Side-chain edits in an antibody Fv modelled against a DUF4936 protein

The starting design is an antibody Fv that sits across helices and an adjoining loop of a DUF4936 domain-containing protein from Burkholderiales. All structures and outcomes described here are computed predictions, with no experimental measurement behind them.

Target sequence: MARRLYVYYRVPQALLAATVAAVRQVQTALAAAHPGLQTELLRRPELRDGEVTLMETYAGPLSEAVFAAITQATSALPQPRHSEWFQPLE

Starting design: VH: EVKLQQSGAELARPGTSVKLSCKASGYTFTLHNMQWIKQRPGQGLEWIGAVVPFIGGTRFSQKFKGKATLTADKSSSTAYMQLSSLSSEDSAVYFCARLFVTASGGFNQAFDYWGQGTSVTVSA VL: DIVMTQSQKFMSTSIGDRVSITCKASQNVDNYVAWYQQKPGQSPKLLIYSASKRYTGVPDRFIGSESGTDFTLTISNMQSEDLADYFCQQSYGSPWAFGAGTKLELK

Structure prediction before any mutation:
Amino acid sequence: MARRLYVYYRVPQALLAATVAAVRQVQTALAAAHPGLQTELLRRPELRDGEVTLMETYAGPLSEAVFAAITQATSALPQPRHSEWFQPLE
Amino acid sequence: EVKLQQSGAELARPGTSVKLSCKASGYTFTLHNMQWIKQRPGQGLEWIGAVVPFIGGTRFSQKFKGKATLTADKSSSTAYMQLSSLSSEDSAVYFCARLFVTASGGFNQAFDYWGQGTSVTVSA
Amino acid sequence: DIVMTQSQKFMSTSIGDRVSITCKASQNVDNYVAWYQQKPGQSPKLLIYSASKRYTGVPDRFIGSESGTDFTLTISNMQSEDLADYFCQQSYGSPWAFGAGTKLELK
Repeated sequence: MARRLYVYYRVPQALLAATVAAVRQVQTALAAAHPGLQTELLRRPELRDGEVTLMETYAGPLSEAVFAAITQATSALPQPRHSEWFQPLE
Repeated sequence: EVKLQQSGAELARPGTSVKLSCKASGYTFTLHNMQWIKQRPGQGLEWIGAVVPFIGGTRFSQKFKGKATLTADKSSSTAYMQLSSLSSEDSAVYFCARLFVTASGGFNQAFDYWGQGTSVTVSA
Repeated sequence: DIVMTQSQKFMSTSIGDRVSITCKASQNVDNYVAWYQQKPGQSPKLLIYSASKRYTGVPDRFIGSESGTDFTLTISNMQSEDLADYFCQQSYGSPWAFGAGTKLELK
């Protein structure tokens, strides 16, 4: 069953470009290493307290091993990391 | 069995550098980040930084930027920490430790296996 | 920076006792707290992660709990091998931080 993981946090505008580059590098590496894993990087259109809200998305067969890989690879990205799990409606 | 084997004790003079090693075995090196932690005698633990072997990245506590350089060699499953411009404040035991994560723990980060520690003594 | 405060540096206890070690975070850290045991001349060992979950192989007598920013490690039936230093650690915000430790001693 394909699950979806959404991870979000806020980033000061001064750190936005570096953070986006770091996330894209990590997501590209994860997608290459884990067939079927789909990734996206989104932002809220509006600022929250003068900061940009980024959202990393992960979709596909998110086994324990794939989730651990995501967590290890993203551990240097902004914290705290807020996450929500979803599954498709059938 | 997971094992982290650290290099031997270092005796150094102020202003010099030392390079510590941490050889991992019993698991796939690129699947777990490696942390470095400082413990001065009679004091608590300080997180220095981490290396992410999967992508070759590093992260440091602001306090240790410029002091510590972290690298990893995937072919030998070994993480390295170089400490530069040594002073008496750098005298401590330095641990490497493996990052533990699990789906049930979310993004909690803890350190499940630790090396035995490397003592660094800086004296004139 | 987030500070983790272990206000008791030493605690006297007896074999078989129930002992509780406390740690207070300087701000909300959610459940992003771990506990470690360290014996003299040894490296730390992970006991508890996510504030209350036991790491594999850790005896059931080690119990982690939380209330707001207060975190507690309880040993329900103190054994001789439990005499050690205990440290809390937060992983909510960088830099990750440890408490200064609490040493359990025999009365």

Numbering is sequential along each chain, and residues labelled heavy or light belong to the binder. Heavy His32, Asn33 and Leu99 hydrogen-bond to target Gln72, with heavy Val101 alongside. Heavy Phe54 rests on target Ala29, Leu30, Ala33 and Ala73, while heavy Phe107 meets target Val7, Thr71 and Ser83. At the target loop, light Tyr92 lies against Pro80 and light Trp96 hydrogen-bonds to Gln79. Each mutant is made from, and compared with, the best design so far, called the incumbent.

Mutant 1 combines heavy Arg59 to Lys with heavy Gln109 to Leu, and predicted affinity rises. The lysine stays against target Ala76 but lacks the arginine's hydrogen bond to its backbone. The leucine, like the glutamine, only grazes the target. Target Gln79 gains a backbone hydrogen bond from light Ser91 and closer contact with light Trp96, while heavy Ala103 leaves target Phe67. Better seating of the light chain may explain the gain, though neither edit can be credited alone. Both are carried forward.

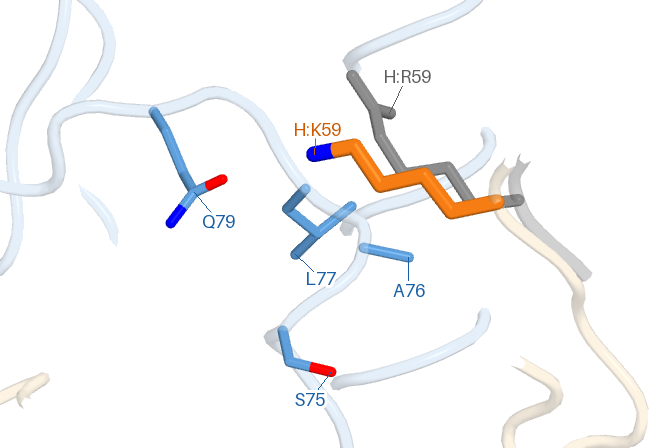
Heavy Arg59 to Lys, with the old side chain in gray, the new one in orange, and target Ser75, Ala76, Leu77 and Gln79 in blue. Here and below, any dashes link polar atoms that lie close in one sampled model; the description keeps to bonds found in a majority of the models.

Mutant 2, heavy Ala103 to Gly with heavy Phe107 to His, is predicted to be damaging. The phenylalanine nestles among target Val7, Thr71, Arg81 and Ser83, whereas the smaller, more polar histidine finds no lasting partner. The glycine also gives up most of the alanine's contact with target Glu64. Both edits remove nonpolar surface from the interface, a likely cause of the decline, and neither is kept.

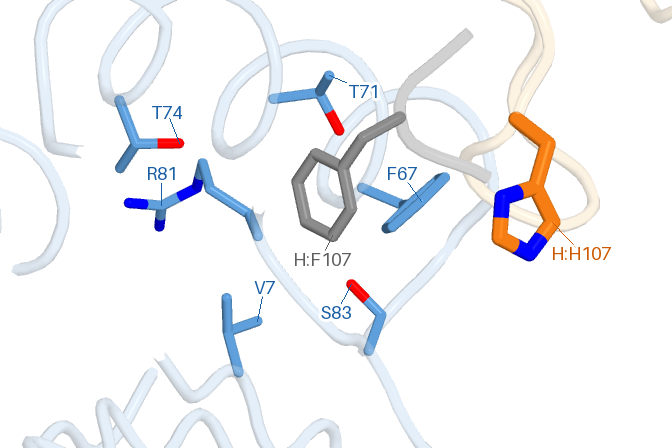
Heavy Phe107 to His, with target Val7, Phe67, Thr71, Arg81 and Ser83.

In mutant 3, heavy Ile55 to Val and light Ser94 to Asp are together predicted to be advantageous. Both original residues merely skim the target. The valine settles against target Gln25 and Val26 and hydrogen-bonds to the former through its own backbone. The aspartate bonds to the backbone of target Gln79, and heavy Lys59 now bonds to that of target Leu77. With these added anchors, the mutant becomes the incumbent.

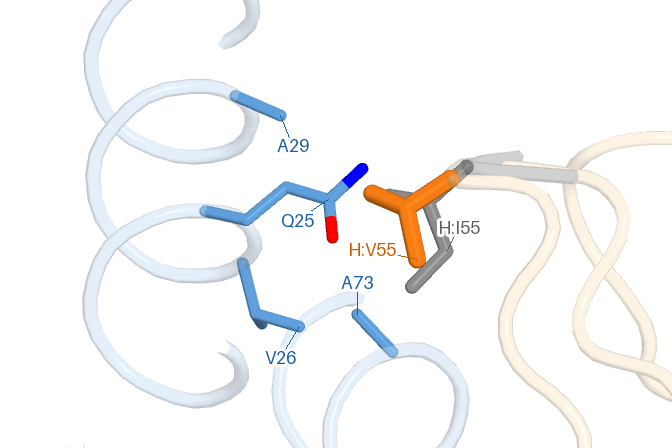
Heavy Ile55 to Val, beside target Gln25, Val26, Ala29 and Ala73.

Mutant 4 changes light Tyr92 to Asn, and predicted affinity falls. The tyrosine lies against target Pro80, which the short amide scarcely reaches. Aromatic rings pair well with proline, so the missing ring probably accounts for the result. The tyrosine stays.

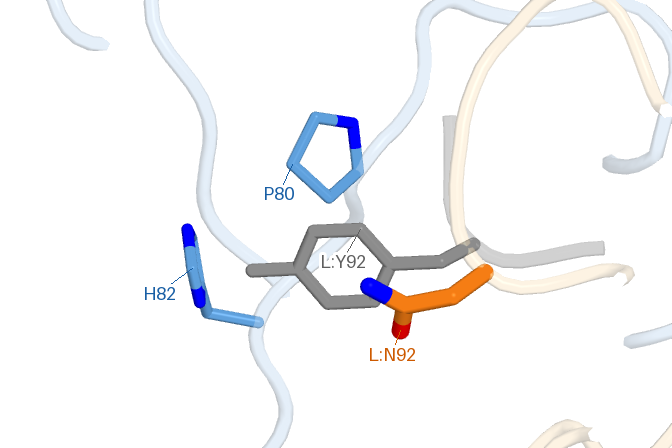
Light Tyr92 to Asn, near target Pro80 and His82.

Light Ser91 to His, in mutant 5, is predicted to be tolerated. Either residue hydrogen-bonds to target Gln79 through its backbone, which may be why the side chain matters little. Small shifts in heavy-chain contacts bring no net benefit, and the incumbent stands.

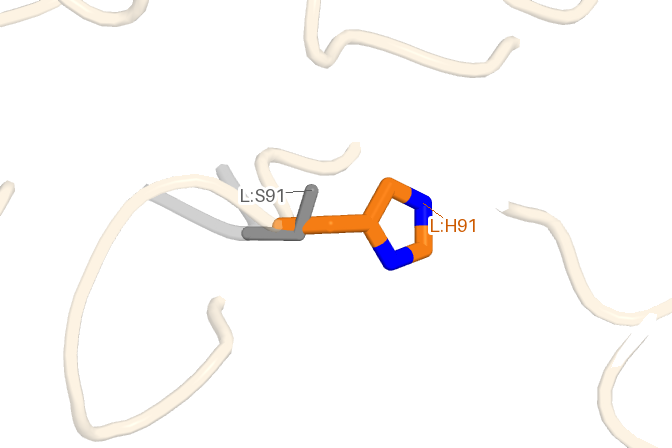
Light Ser91 to His, with no target residue close enough to be drawn.

With heavy Leu99 to Trp and light Gly93 to Ser in mutant 6, predicted affinity falls sharply. The tryptophan preserves the leucine's contacts with target Gln72 and also reaches Ser75, while light position 93 remains marginal. Elsewhere, heavy Lys59 loses hydrogen bonds to target Leu77 and Gln79, and light Ser91 loses its bond to the latter. The bulky indole may displace the target loop, although the loss of a flexible glycine could also contribute. Both edits are discarded.

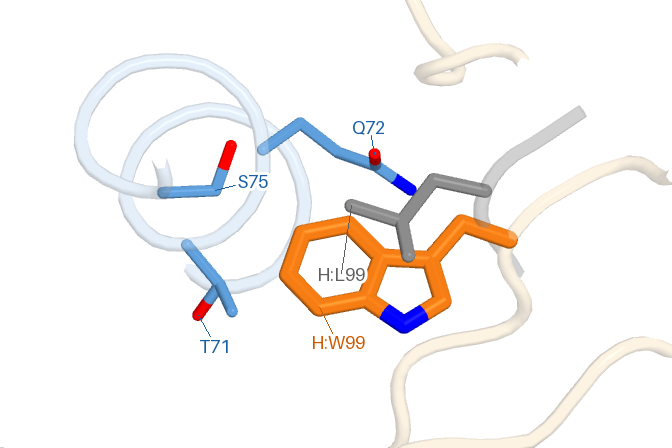
Heavy Leu99 to Trp, with target Thr71, Gln72 and Ser75.

Mutant 7 returns heavy Val55 to Ile, leaving predicted affinity about the same. The isoleucine touches target Val26 but loses the valine's contacts with Gln25. Because undoing this edit costs so little, light Asp94 is probably the main source of the gain in mutant 3. The incumbent retains valine.

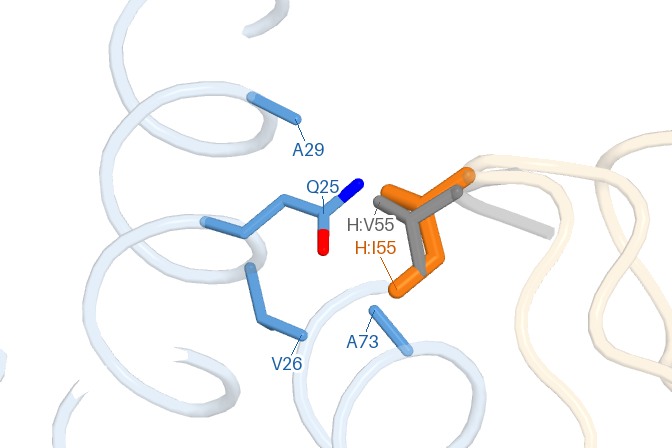
Heavy Val55 to Ile, beside target Gln25, Val26, Ala29 and Ala73.

Mutant 8 pairs heavy Phe107 to Leu with light Asp94 to Asn and is predicted to be damaging. The leucine contacts target Thr71, Arg81 and Ser83 but misses Val7 and Phe67, the hydrophobic partners of the ring. The asparagine fails to keep the bond to the target Gln79 backbone, perhaps because an amide is a weaker acceptor than a carboxylate. Either loss could be responsible, and the incumbent is unchanged.

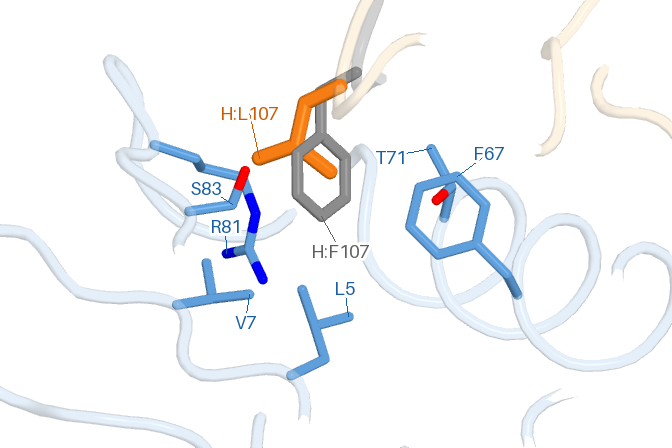
Heavy Phe107 to Leu, with target Leu5, Val7, Phe67, Thr71, Arg81 and Ser83.

For mutant 9, heavy Asn33 to Ser, predicted affinity rises. The serine keeps the backbone hydrogen bond to target Gln72 and a bond to Ser75, shedding the asparagine's other contacts with Gln72. Meanwhile, heavy Lys59 bonds to the backbone of target Ser75 and heavy Phe107 reaches target Arg81. A smaller polar residue may let its neighbours settle closer. The edit joins the incumbent.

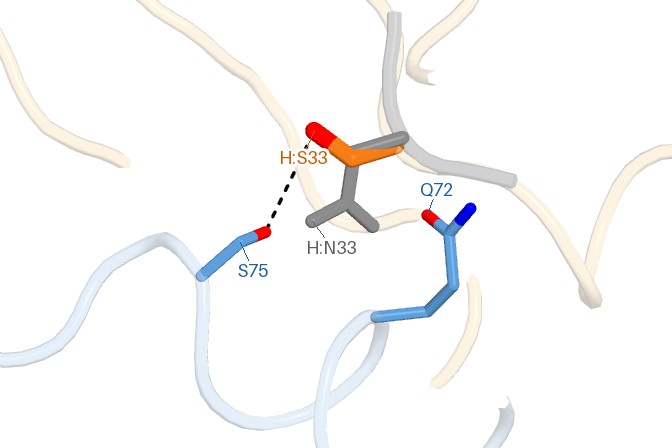
Heavy Asn33 to Ser, next to target Gln72 and Ser75.

Mutant 10, heavy Gly105 to Asp, is predicted to be neutral. The glycine only brushes target Phe67, and the aspartate makes no persistent contact, suggesting that its charge faces solvent. The edit is not adopted.

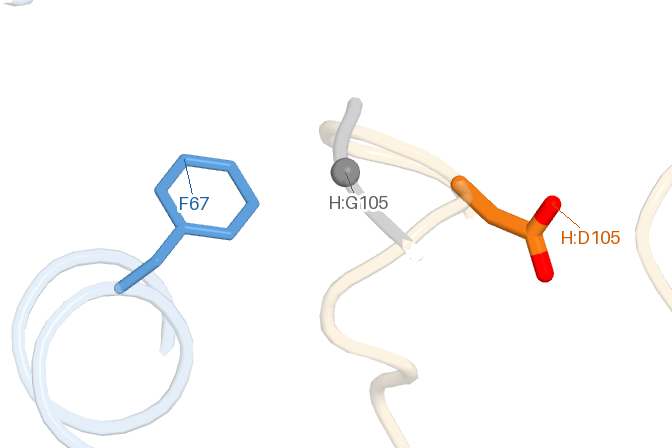
Heavy Gly105 to Asp, near target Phe67.

Heavy Leu99 to Gln and heavy Phe107 to Tyr make up mutant 11, which is predicted to be severely damaging. The glutamine bonds to target Ser75 but abandons Gln72, and heavy His32 lets go of that residue too. The tyrosine keeps target Thr71 and Arg81 while losing Val7 and Ser83. Added polarity seems to unsettle two central patches at once, though the share of each edit is unknown. Neither is retained.

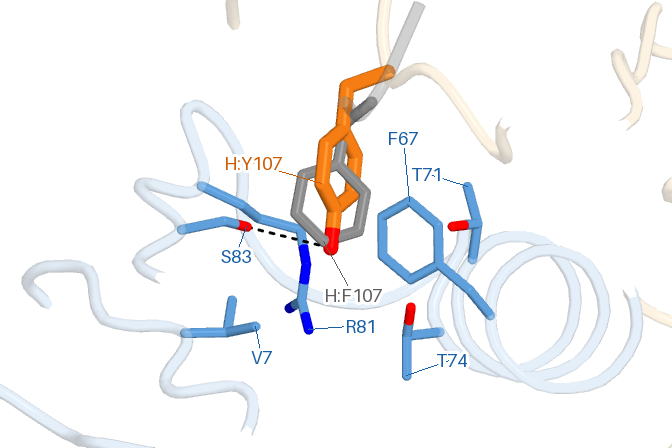
Heavy Phe107 to Tyr, with target Val7, Phe67, Thr71, Arg81 and Ser83.

Mutant 12 changes heavy Gly106 to Thr, and predicted affinity holds steady. Both residues lie at the fringe of target Phe67 and Thr71. Heavy Gly105 gains a backbone bond to target Trp85 and heavy Phe107 meets target Phe67, yet these additions yield no evident advantage. The glycine remains.

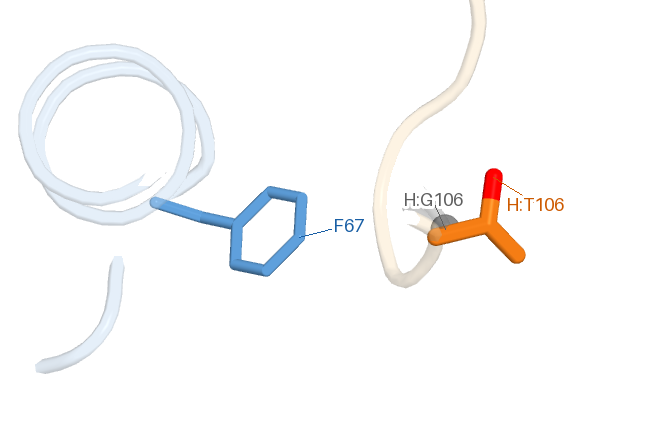
Heavy Gly106 to Thr, near target Phe67.

In mutant 13, heavy Gly105 to Gln and heavy Gly106 to Pro are predicted to be tolerated. The glycines have little contact to lose; the glutamine finds no stable partner, and the proline only skims target Thr71 and Ser83. This part of the binder loop appears permissive even to a rigid residue. The incumbent stays in place.

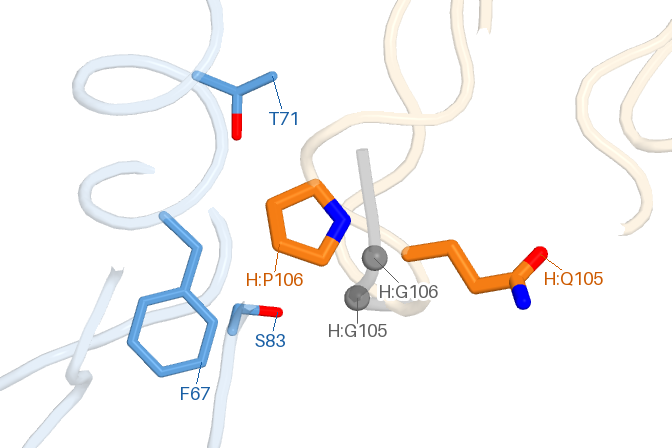
Heavy Gly105 to Gln and Gly106 to Pro, with target Phe67, Thr71 and Ser83.

Mutant 14, heavy Leu109 to Tyr, is predicted to be advantageous. Where the leucine hardly reaches target Thr71 and Gln79, the tyrosine rests against Thr71 and Ser75. Heavy Gly105 also bonds to target Trp85 and heavy Phe107 meets target Phe67, although heavy Lys59 loses bonds to target Ser75 and Gln79. The same neighbouring gains bring no benefit in mutant 12, so the larger ring filling spare space is the likelier explanation. The tyrosine is carried forward.

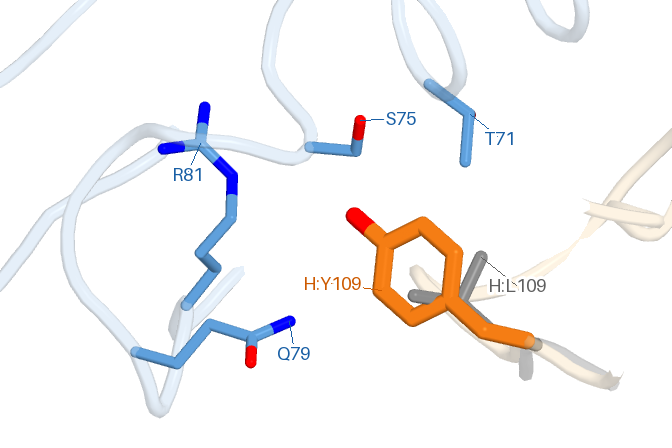
Heavy Leu109 to Tyr, among target Thr71, Ser75, Gln79 and Arg81.

Light Ser91 to Thr and light Tyr92 to Phe, in mutant 15, leave predicted affinity essentially unchanged. The threonine makes a backbone bond to target Gln79, which the incumbent's serine only grazes. The phenylalanine covers target Pro80 as the tyrosine does, suggesting that the ring matters more than its hydroxyl. Neither edit is taken up.

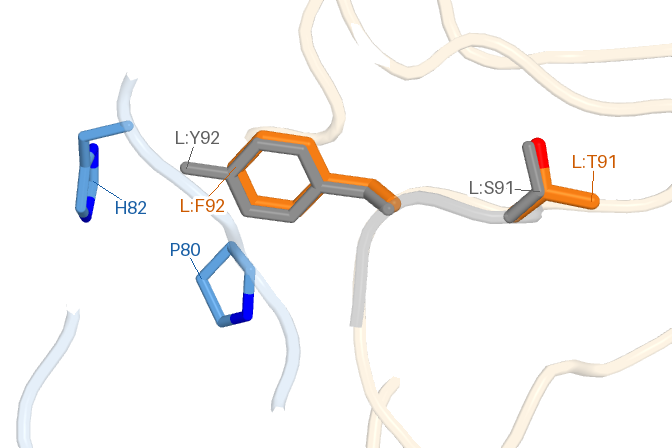
Light Ser91 to Thr and Tyr92 to Phe, near target Pro80 and His82.

Mutant 16 combines heavy Phe107 to Trp with light Trp96 to Lys, and predicted affinity falls. The new tryptophan keeps most of the phenylalanine's partners and adds a hydrogen bond to target Ser83, but loses Phe67. The lysine still bonds to target Gln79 without offering it a broad ring to lie against, and light Asp94 loses its bond there. Either site may be at fault, and the incumbent is retained.

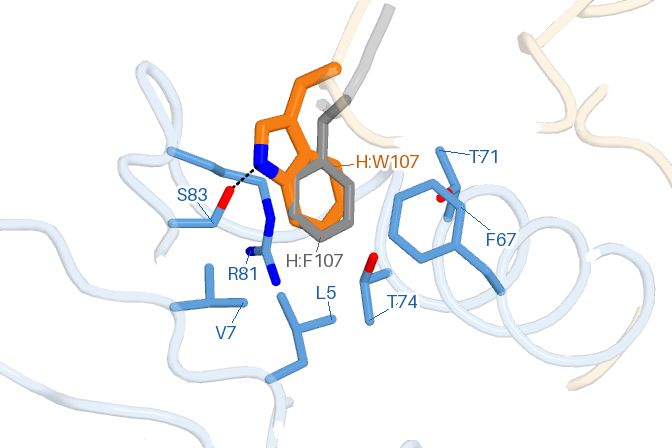
Heavy Phe107 to Trp, with target Leu5, Val7, Phe67, Thr71, Arg81 and Ser83.

The best design overall is mutant 14, carrying heavy Ser33, Val55, Lys59 and Tyr109 together with light Asp94. It is predicted to be far better than the starting design, and its interface is modelled with confidence.

Final design: VH: EVKLQQSGAELARPGTSVKLSCKASGYTFTLHSMQWIKQRPGQGLEWIGAVVPFVGGTKFSQKFKGKATLTADKSSSTAYMQLSSLSSEDSAVYFCARLFVTASGGFNYAFDYWGQGTSVTVSA VL: DIVMTQSQKFMSTSIGDRVSITCKASQNVDNYVAWYQQKPGQSPKLLIYSASKRYTGVPDRFIGSESGTDFTLTISNMQSEDLADYFCQQSYGDPWAFGAGTKLELK

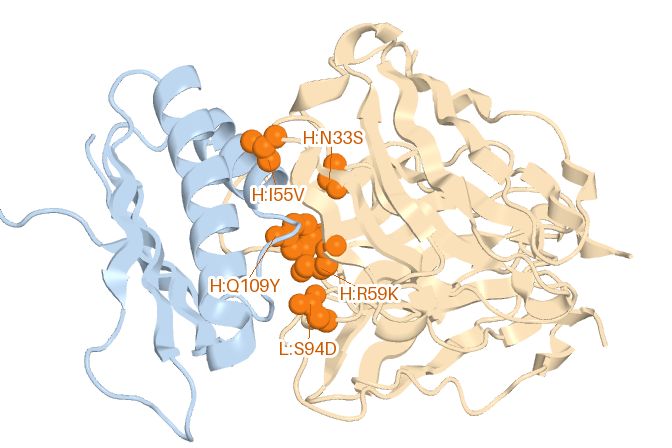
The whole final complex, with the target in pale blue, the binder in pale orange, and side chains that differ from the start as orange spheres.

Against this target, the predictions favor aromatic and aliphatic contacts around a hydrogen-bonded grip on target Gln72 and Gln79. Gln72 is held by heavy His32, a small serine at heavy 33, and the nonpolar heavy Leu99 and Val101. Gln79 is served by a carboxylate at light 94 and tryptophan at light 96, with heavy Lys59 on the same target loop. Rings are favored at heavy 107 for target Val7 and Phe67, at heavy 109 for target Thr71 and Ser75, and at light 92 for target Pro80. Heavy Phe54 covers an alanine-rich patch, although it is never varied. Heavy 55, 105 and 106 and light 91 accept the substitutions tried with little predicted effect. The predictions argue against removing the ring at light 92. On the evidence of paired edits only, they also disfavor replacing heavy Phe107, light Asp94 or light Trp96, and most strongly the combinations that put a bulky or polar residue at heavy 99.